# Tuning a minibinder against a DUF1330 domain-containing protein

The target is a bacterial DUF1330 domain-containing protein.

Target sequence: MSVLVLVQGNPKPDKAEILQQYQQVARAVIGKHGGQPVARGSGIGSLHGAHKWQVGIVIRFPDEASVRAWYADPDYQKVLPLRDQAYGEGELEITMFQE

Starting binder sequence: GESKEELISAIRDAYRQLEELLEEAEENGVELSEGEEFFIYDMMDELRDILENPKYLDSEENREVFQLLVDVIRDFIAKRRAAQ

The two are predicted to dock like this:
């Protein structure tokens, strides 16, 4: 059964090039493991809760094993330092939901 | 990392191999999944874009990123060919 991965983040505005570098590799590894982006949007506010997310991305994977394979992939792991530079602590959440 | 010229050569080779996977699947009646087909076309678009704008590879940081991209594509190709 497919799994939805929700990516919610507040990327640092002065780190756009680093974010792009991270996303180019991340997108490829996600795709290698069968992830397909199904929605993307810019934040327009919060109806409830503490966070005002600026970016939302929804990615569909074939199953949970595929999500975990993406996240553990050494090529994805190599670009985590770029991700950490692009996002501050607590400014990125990546969560899984059974569809 | 690799020189700009070496990386451009690797990118062209990766593009050609992705094309070959599509051609071989068609010729041999091997079905690619929807996800595999999406990945192949998506990566071919990415590689074409950089070949059309190679100035991005003047930066060492961008060359390192694109080498990783090529490595991911090569791994996909190798695994796909082993499964055929």
């Amino acid at each position: 059964m497919s799994v939805l991965v929700l990516v919610q983040g507040n990327p640092k505005p002065d780190k756009a090039e680093i974010l792009q570098q991270y996303q180019q590799v991340a997108r490829a590894v996600i795709g290698k493991h069968g992830g397909q982006p199904v929605a993307r949007g810019s934040g327009i506010g919060s109806l409830h809760g503490a966070h005002k997310w600026q970016v939302g991305i929804v990615i569909r994977f074939p199953d949970e094993a595929s999500v975990r394979a993406w996240y553990a992939d050494p090529d994805y792991q190599k670009v985590l330092p770029l991700r950490d530079q692009a996002y501050g602590e607590g400014e990125l959440e990546i969560t899984m939901f059974q569809e | 990392g690799e020189s700009k010229e070496e990386l451009i050569s690797a990118i062209r080779d990766a593009y050609r191999q992705l094309e070959e996977l599509l051609e071989e699947a068609e010729e041999n009646g091997v079905e690619l999944s929807e996800g595999e087909e999406f990945f192949i076309y998506d990566m071919m678009d990415e590689l074409r874009d950089i070949l059309e704008n190679p100035k991005y590879l003047d930066s060492e940081e961008n060359r390192e990123v694109f080498q990783l991209l090529v490595d991911v594509i090569r791994d996909f190709i190798a695994k796909r060919r082993a499964a055929q």

All structures and binding outcomes here are computed predictions, not measurements.

## Helix 4 and the binder's N-terminus

Is the binder substitution Val72Glu likely to hurt the interaction with the target?

Result: Yes, it is predicted to hurt badly, so the starting design remains the reference, the best design so far. Val72, on binder helix 4, nestles against the target's Ala28, Val29, Lys32 and Asp75. The mutant cannot be placed reliably on the target. Glutamate probably fits poorly because it brings a charge into a largely nonpolar spot, close to the target's acidic Asp75.

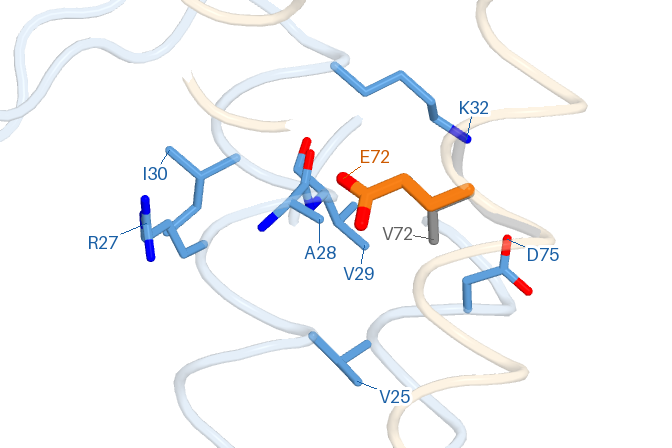
Val72Glu overlaid on the earlier pose near target Ala28, Val29, Lys32 and Asp75, with the old side chain gray, the new one orange and target residues blue. Throughout, dashed lines are the polar contacts of just the one model drawn; the text counts only contacts that most of the models share.

What is the predicted consequence of Leu68Ala + Val72Glu for target engagement?

Result: Probably much weaker engagement. Binder Leu68 rests on target Val25, one helical turn from Val72. Alanine shortens that nonpolar side chain, and again no dependable pose emerges. Since Val72Glu is so damaging alone, this mutant says little about Leu68Ala.

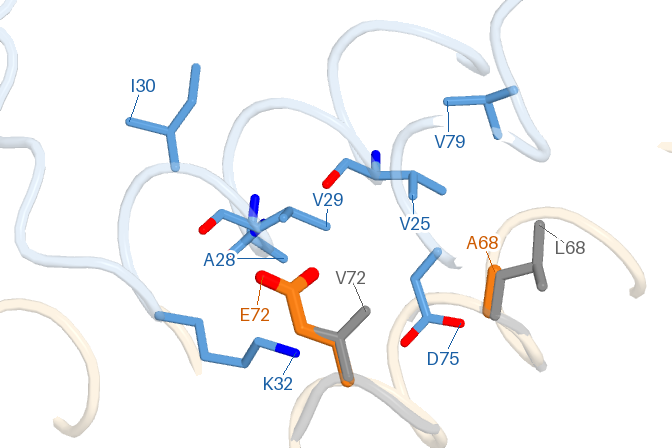
Leu68Ala + Val72Glu overlaid on the earlier pose near target Val25, Ala28, Val29 and Lys32.

How does binding shift, if at all, with Ser3Thr?

Result: Predicted binding hardly shifts, and the substitution is not kept. Position 3 lies in a loop at the binder's N-terminus, where neither serine nor threonine makes lasting contact with the target.

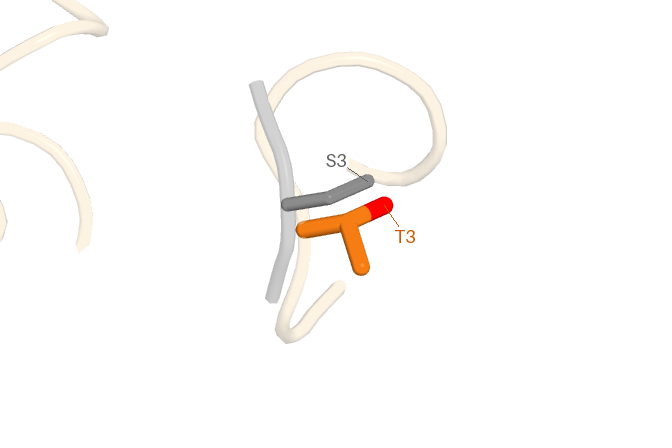
Ser3Thr, with no target residue near enough to draw.

## Where helices 2 and 4 meet the target

Is Phe38Tyr + Leu68Trp + Leu69Trp an upgrade over the reference?

Result: No, it is a large predicted downgrade. In the reference, Phe38 on binder helix 2 lies against target Pro37, Leu68 covers target Val25, and Leu69 grazes target Gln24 and Ala28. The mutant has no trustworthy pose. Neighboring tryptophans may be too bulky to lie against the target's helix, though their effect cannot be separated from that of the tyrosine.

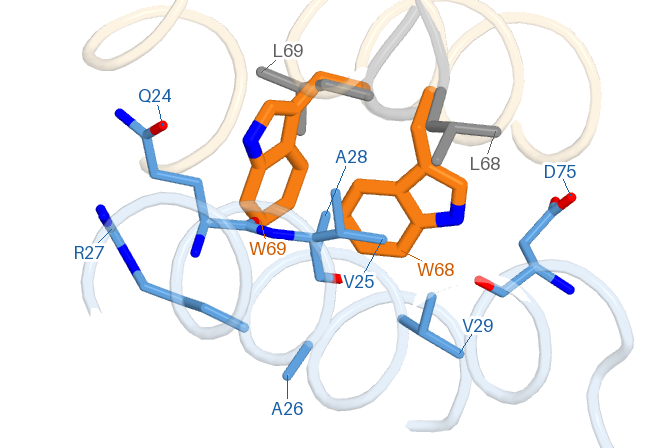
Leu68Trp and Leu69Trp overlaid on the earlier pose near target Gln24, Val25 and Ala28.

Can the Glu34Met + Asp75Phe mutant out-bind the reference?

Result: No, it is predicted to fall far short. Binder residue 34 only brushes target Gln36, whether it is glutamate or methionine. The binder's Asp75 forms a salt bridge with target Lys32, which phenylalanine replaces with simple packing. Binder Phe76 also loses its contact with that lysine, and binder Lys79 is no longer close to it. The missing salt bridge is the likelier cause, but neither substitution is tested alone.

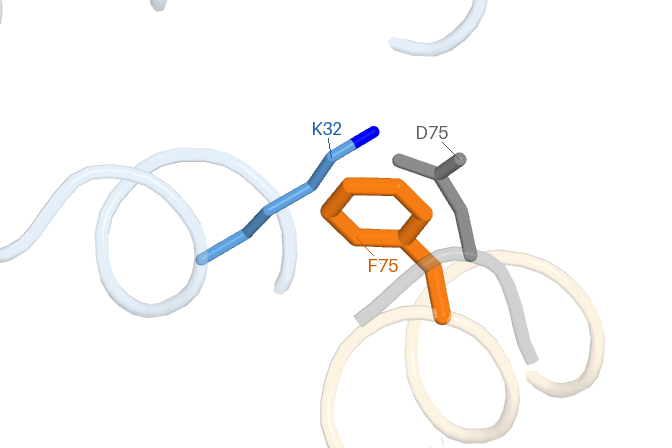
Asp75Phe beside target Lys32.

Could Phe39Leu + Val65Met + Val72Leu boost the binder's predicted affinity?

Result: No, it is predicted to reduce binding sharply. Binder Phe39 spreads over target Ala28, Gly31 and Lys32, whereas leucine meets target Arg27. Binder residue 65 moves from target Gln21 to Val79, and Leu72 retains valine's partners except Lys32.

The whole binder shifts. It gains a hydrogen bond from its Ser33 to target Gln36 and a salt bridge from its Asp42 to target Arg40. However, binder Glu46 and Phe66 lose their contacts with target Gln24, and the salt bridge to target Lys32 breaks. All three substitutions remain hydrophobic, which suggests that shape matters here as well as polarity.

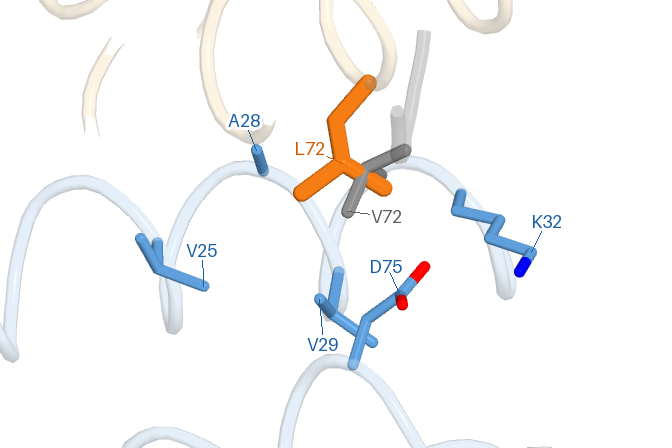
Val72Leu among target Val25, Ala28, Val29, Lys32 and Asp75.

Is Met43Phe likely to hurt the interaction?

Result: Yes, predicted binding is plainly weaker. Both side chains touch target Ala28 from binder helix 2, but with the ring in place, binder Phe39 leaves target Ala28 and Lys32 for Pro37. Binder Phe76 picks up target Gly31, binder Glu46 loses its hydrogen bond to target Gln24, and the Asp75 residues of the two chains draw close. Flexible methionine seems to share this space with Phe39 more easily than a rigid ring does.

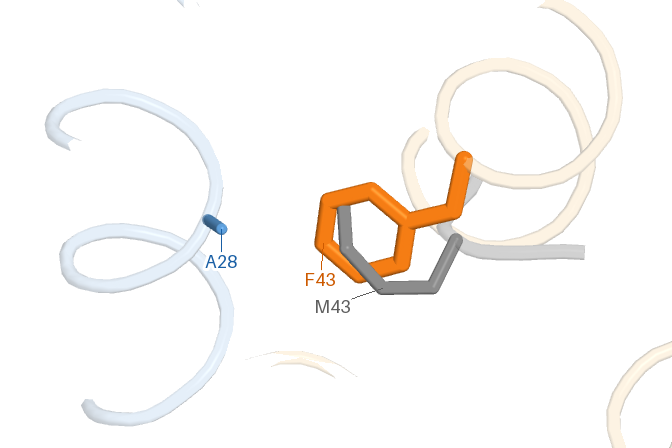
Met43Phe against target Ala28.

## The rim of the interface

What is the predicted consequence of Glu52Gln + Tyr56Val for target engagement?

Result: Probably no real change, and the reference stays. Neither binder position, on helices 2 and 3 respectively, touches the target consistently before or after. Binder Glu46 gives up its hydrogen bond to target Gln24 and gains packing against target Arg27, so that hydrogen bond looks dispensable.

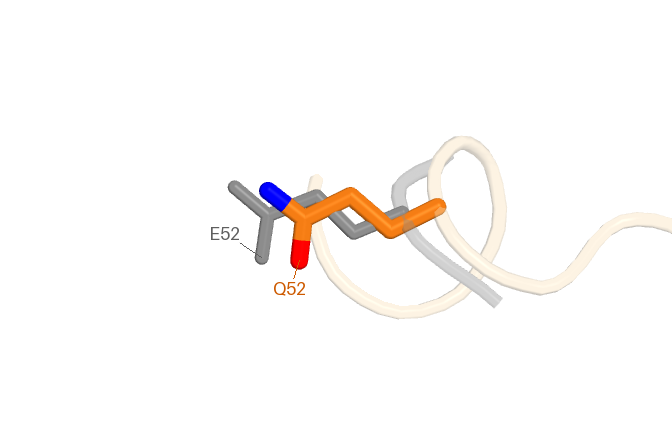
Glu52Gln, with no target residue within drawing range.

How does binding shift, if at all, with Gly35Pro + Ser59Asn + Arg80Val?

Result: Predicted binding shifts upward, and this mutant becomes the reference, carrying all three substitutions forward. Binder Gly35 only skims target Gln36, while proline settles against both Gly34 and Gln36 of the target. Asn59, in a binder loop, comes within light reach of target Glu17. Binder residue 80 stays clear of the target.

Elsewhere, binder Phe38 adds a contact with target Gln36, and target Gln24 gains a hydrogen bond from binder Tyr56 and packing from binder Val65. Binder Lys79 also no longer sits near the like-charged target Lys32. Proline may supply extra surface while stiffening the start of helix 2, but the gain belongs to the set as a whole.

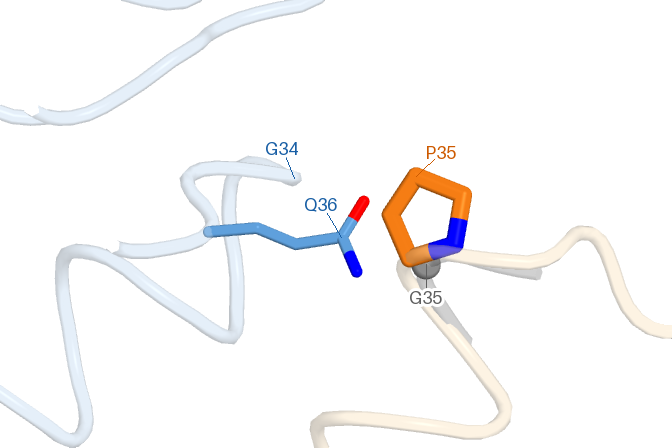
Gly35Pro next to target Gly34 and Gln36.

## Around the target's Gln24, Arg27 and Ala28

Is Phe39Arg + Leu68Tyr an upgrade over the reference?

Result: No, it is a steep predicted downgrade, with no reliable pose. Arginine puts a positive charge where binder Phe39 covers target Ala28, Gly31 and Lys32, and may be repelled by the lysine. Tyrosine puts a larger, more polar group where binder Leu68 meets target Val25. Either could be responsible.

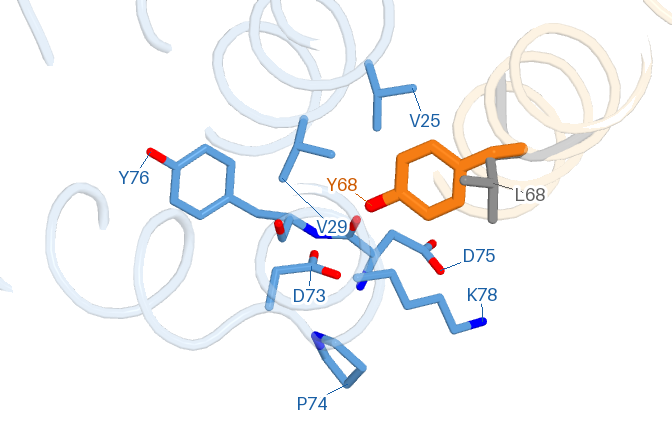
Leu68Tyr overlaid on the earlier pose near target Val25, Val29 and Asp75.

Can the Phe66Gln mutant out-bind the reference?

Result: No, the prediction is roughly a tie, and Phe66 is retained. Its ring, on binder helix 4, leans on target Gln24. Glutamine hydrogen-bonds to the same residue, while binder Val65 loses contact with it. A glutamine on the target offers both a surface to pack against and a polar amide, which may explain why either partner serves.

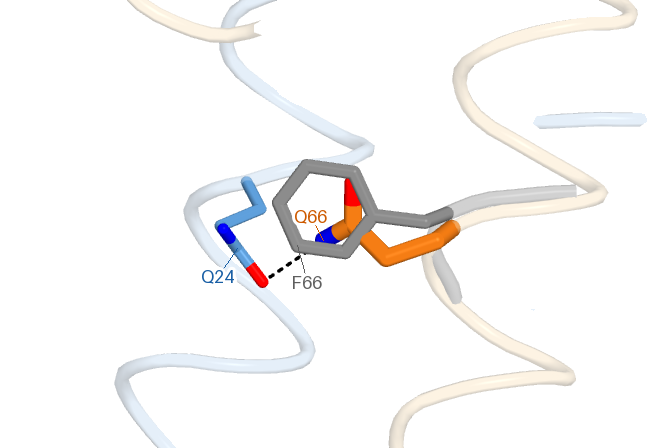
Phe66Gln beside target Gln24.

Could Phe39Met + Asp42Pro + Leu69Val boost predicted affinity?

Result: No, it is expected to reduce binding greatly. Binder Met39 keeps only target Gly31 from the patch that phenylalanine covers. Pro42 abolishes aspartate's salt bridge with target Arg27 and, lacking a backbone amide hydrogen, may distort helix 2. In keeping with that, binder Pro35, Phe38 and Met43 lose their contacts with target Gln36, Pro37 and Ala28, respectively. Binder Val69 packs against target Gln24 and Val25, where leucine only grazed the surface, but this does not rescue the mutant.

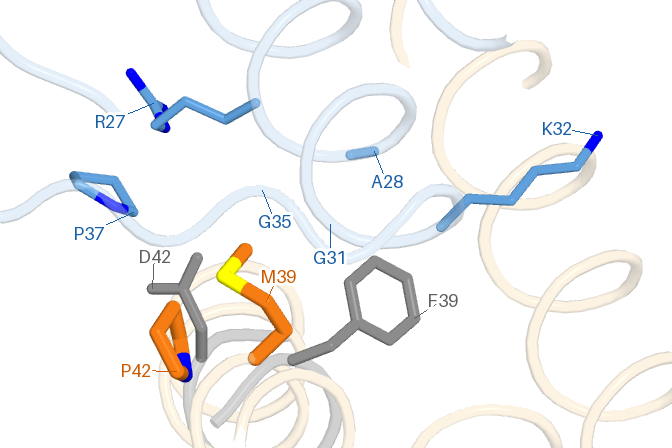
Phe39Met and Asp42Pro near target Arg27, Ala28, Gly31 and Lys32.

Is Phe38Leu + Asp42Met + Leu68Ala likely to hurt the interaction?

Result: Yes, it is expected to hurt severely, and the predicted placement becomes uncertain. These substitutions remove the ring lying on target Gln36 and Pro37, the charge pairing binder residue 42 with target Arg27, and most of the side chain covering target Val25. With several anchors altered together, no single one can be blamed.

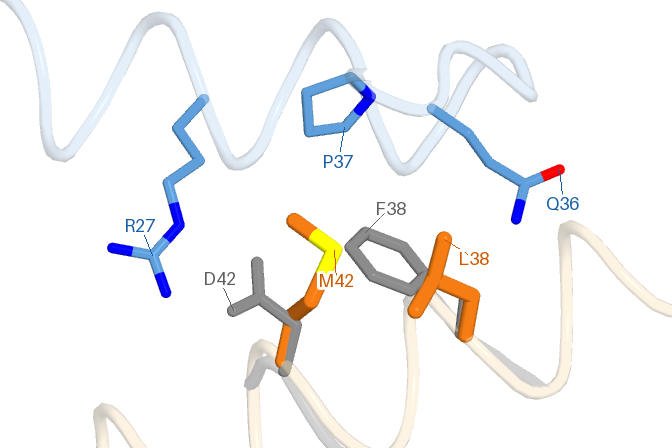
Phe38Leu and Asp42Met overlaid on the earlier pose near target Arg27, Gln36 and Pro37.

What is the predicted consequence of Asp42Ile + Glu46Lys + Phe76Met for target engagement?

Result: Probably far weaker engagement, without a credible pose. Binder Asp42 and Glu46, a turn apart, both form salt bridges with target Arg27, and Glu46 also hydrogen-bonds to target Gln24. Removing one negative charge and reversing the other plausibly turns attraction into repulsion. The loss of binder Phe76's ring against target Lys32 may contribute too.

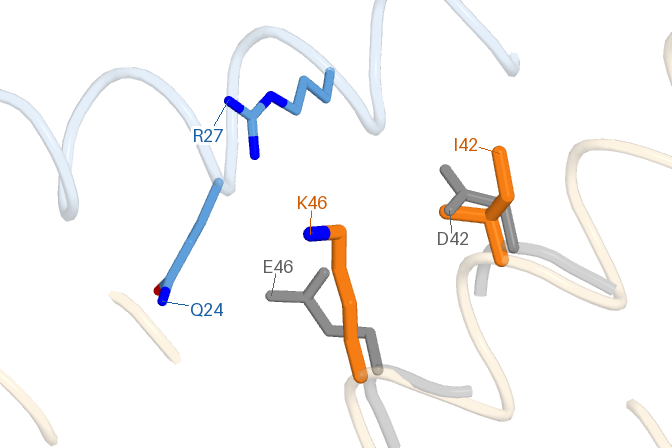
Asp42Ile and Glu46Lys near target Gln24 and Arg27.

## Along helix 4 and at the start of helix 2

How does binding shift, if at all, with Glu61Gly?

Result: It is predicted to shift upward, and Gly61 joins the reference. This position, early in binder helix 4, makes only glancing contact with target Gln21 as either residue. The differences lie nearby: binder Asn59 now hydrogen-bonds to target Glu17 and binder Val65 reaches target Val25, while binder Tyr56 and Phe66 lose their contacts with target Gln24. Removing a negative charge may ease the approach to Glu17, or glycine may let the backbone adjust.

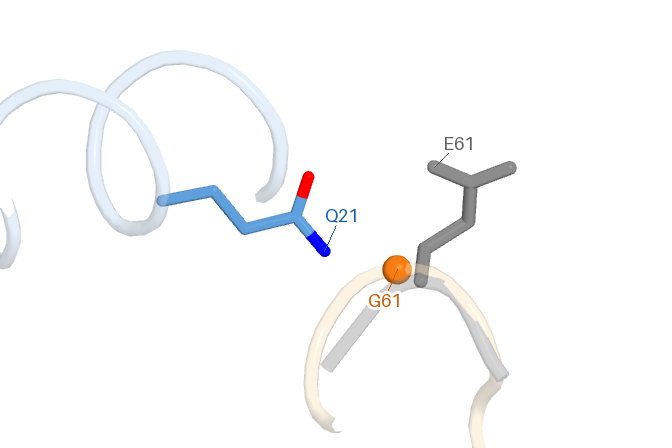
Glu61Gly near target Gln21.

Is Glu34Ile + Phe39Glu + Val72Ala an upgrade over the reference?

Result: No, it is a major predicted downgrade, and no convincing pose remains. Binder Glu34 is marginal, just brushing target Gln36, but binder Phe39 and Val72 both cover target Ala28 and Lys32. Making one charged and shrinking the other probably strips away much of the nonpolar core, though their separate effects are unknown.

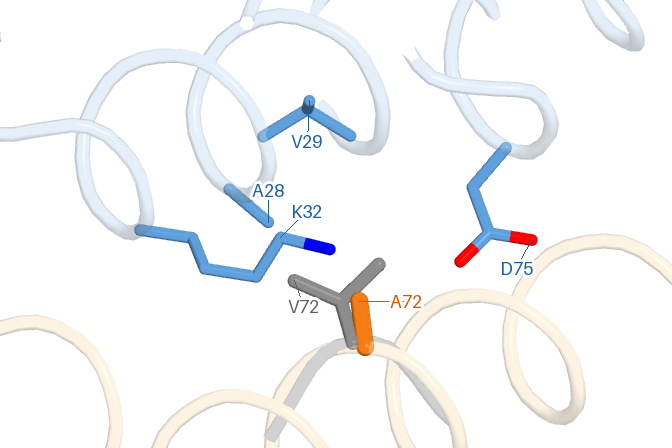
Val72Ala overlaid on the earlier pose near target Ala28, Val29, Lys32 and Asp75.

Can the Gln67Lys + Leu69Ile mutant out-bind the reference?

Result: Yes, it is predicted to, and both substitutions are kept. Binder residue 67 has no stable target contact in either form. In the reference, binder Leu69 by now packs against target Gln24, Val25 and Ala28, and isoleucine keeps Gln24 and Ala28. Binder Tyr56 regains its hydrogen bond to target Gln24 and binder Phe66 its packing there, while binder Glu46 loses its hydrogen bond to that residue. Isoleucine's branching may reposition its neighbors, but the contacts do not clearly explain the gain or single out either substitution.

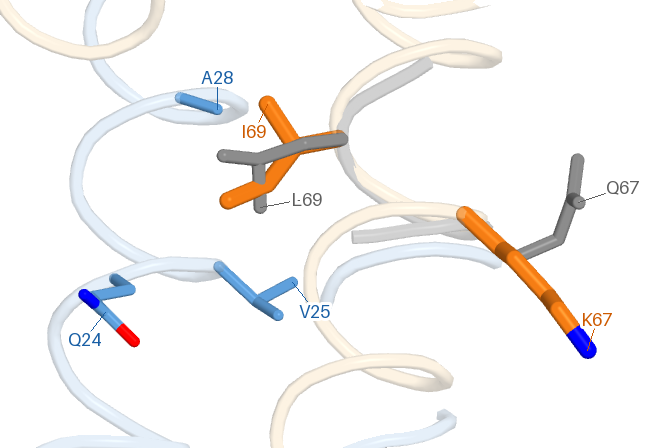
Gln67Lys + Leu69Ile, with target Gln24, Val25 and Ala28.

## What this target wants from a binder

The best design carries Gly35Pro + Ser59Asn + Glu61Gly + Gln67Lys + Leu69Ile + Arg80Val. It is predicted to bind far better than the starting design, with a confidently modelled interface.

Final binder sequence: GESKEELISAIRDAYRQLEELLEEAEENGVELSEPEEFFIYDMMDELRDILENPKYLDNEGNREVFKLIVDVIRDFIAKVRAAQ

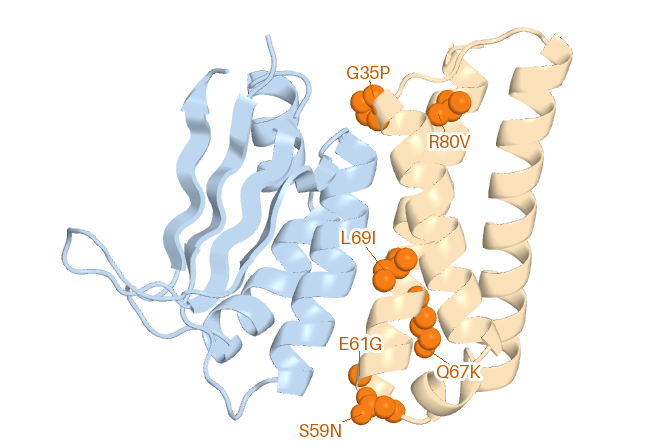
The final complex, with the target pale blue, the binder pale orange and the side chains that differ from the start as orange spheres.

The predictions favor a closely fitted nonpolar core over the target's Val25, Ala28, Val29 and Gly31. On the binder, that means an aromatic ring at 39, flexible methionine at 43, medium aliphatic side chains at 68 and 69, and compact valine at 72. Of these, only positions 43 and 72 are tested singly, so the other preferences are less certain.

Around this core, the predictions favor acidic binder residues facing the target's basic ones: Asp42 and Glu46 for target Arg27, and Asp75 for target Lys32, with binder Phe76 alongside. Binder Pro35 and Phe38 cover the target's Gly34, Gln36 and Pro37. At the other end, binder Tyr56, Asn59 and Asn62 hydrogen-bond to the target's Glu17, Gln20, Gln21 and Gln24, with binder Val65 packed beside them and either phenylalanine or glutamine acceptable at 66.

The predictions argue against charges or added bulk in the core, trimming its side chains, proline in the middle of helix 2, and giving up the salt bridges. They favor leaving those anchors intact and making modest changes around them.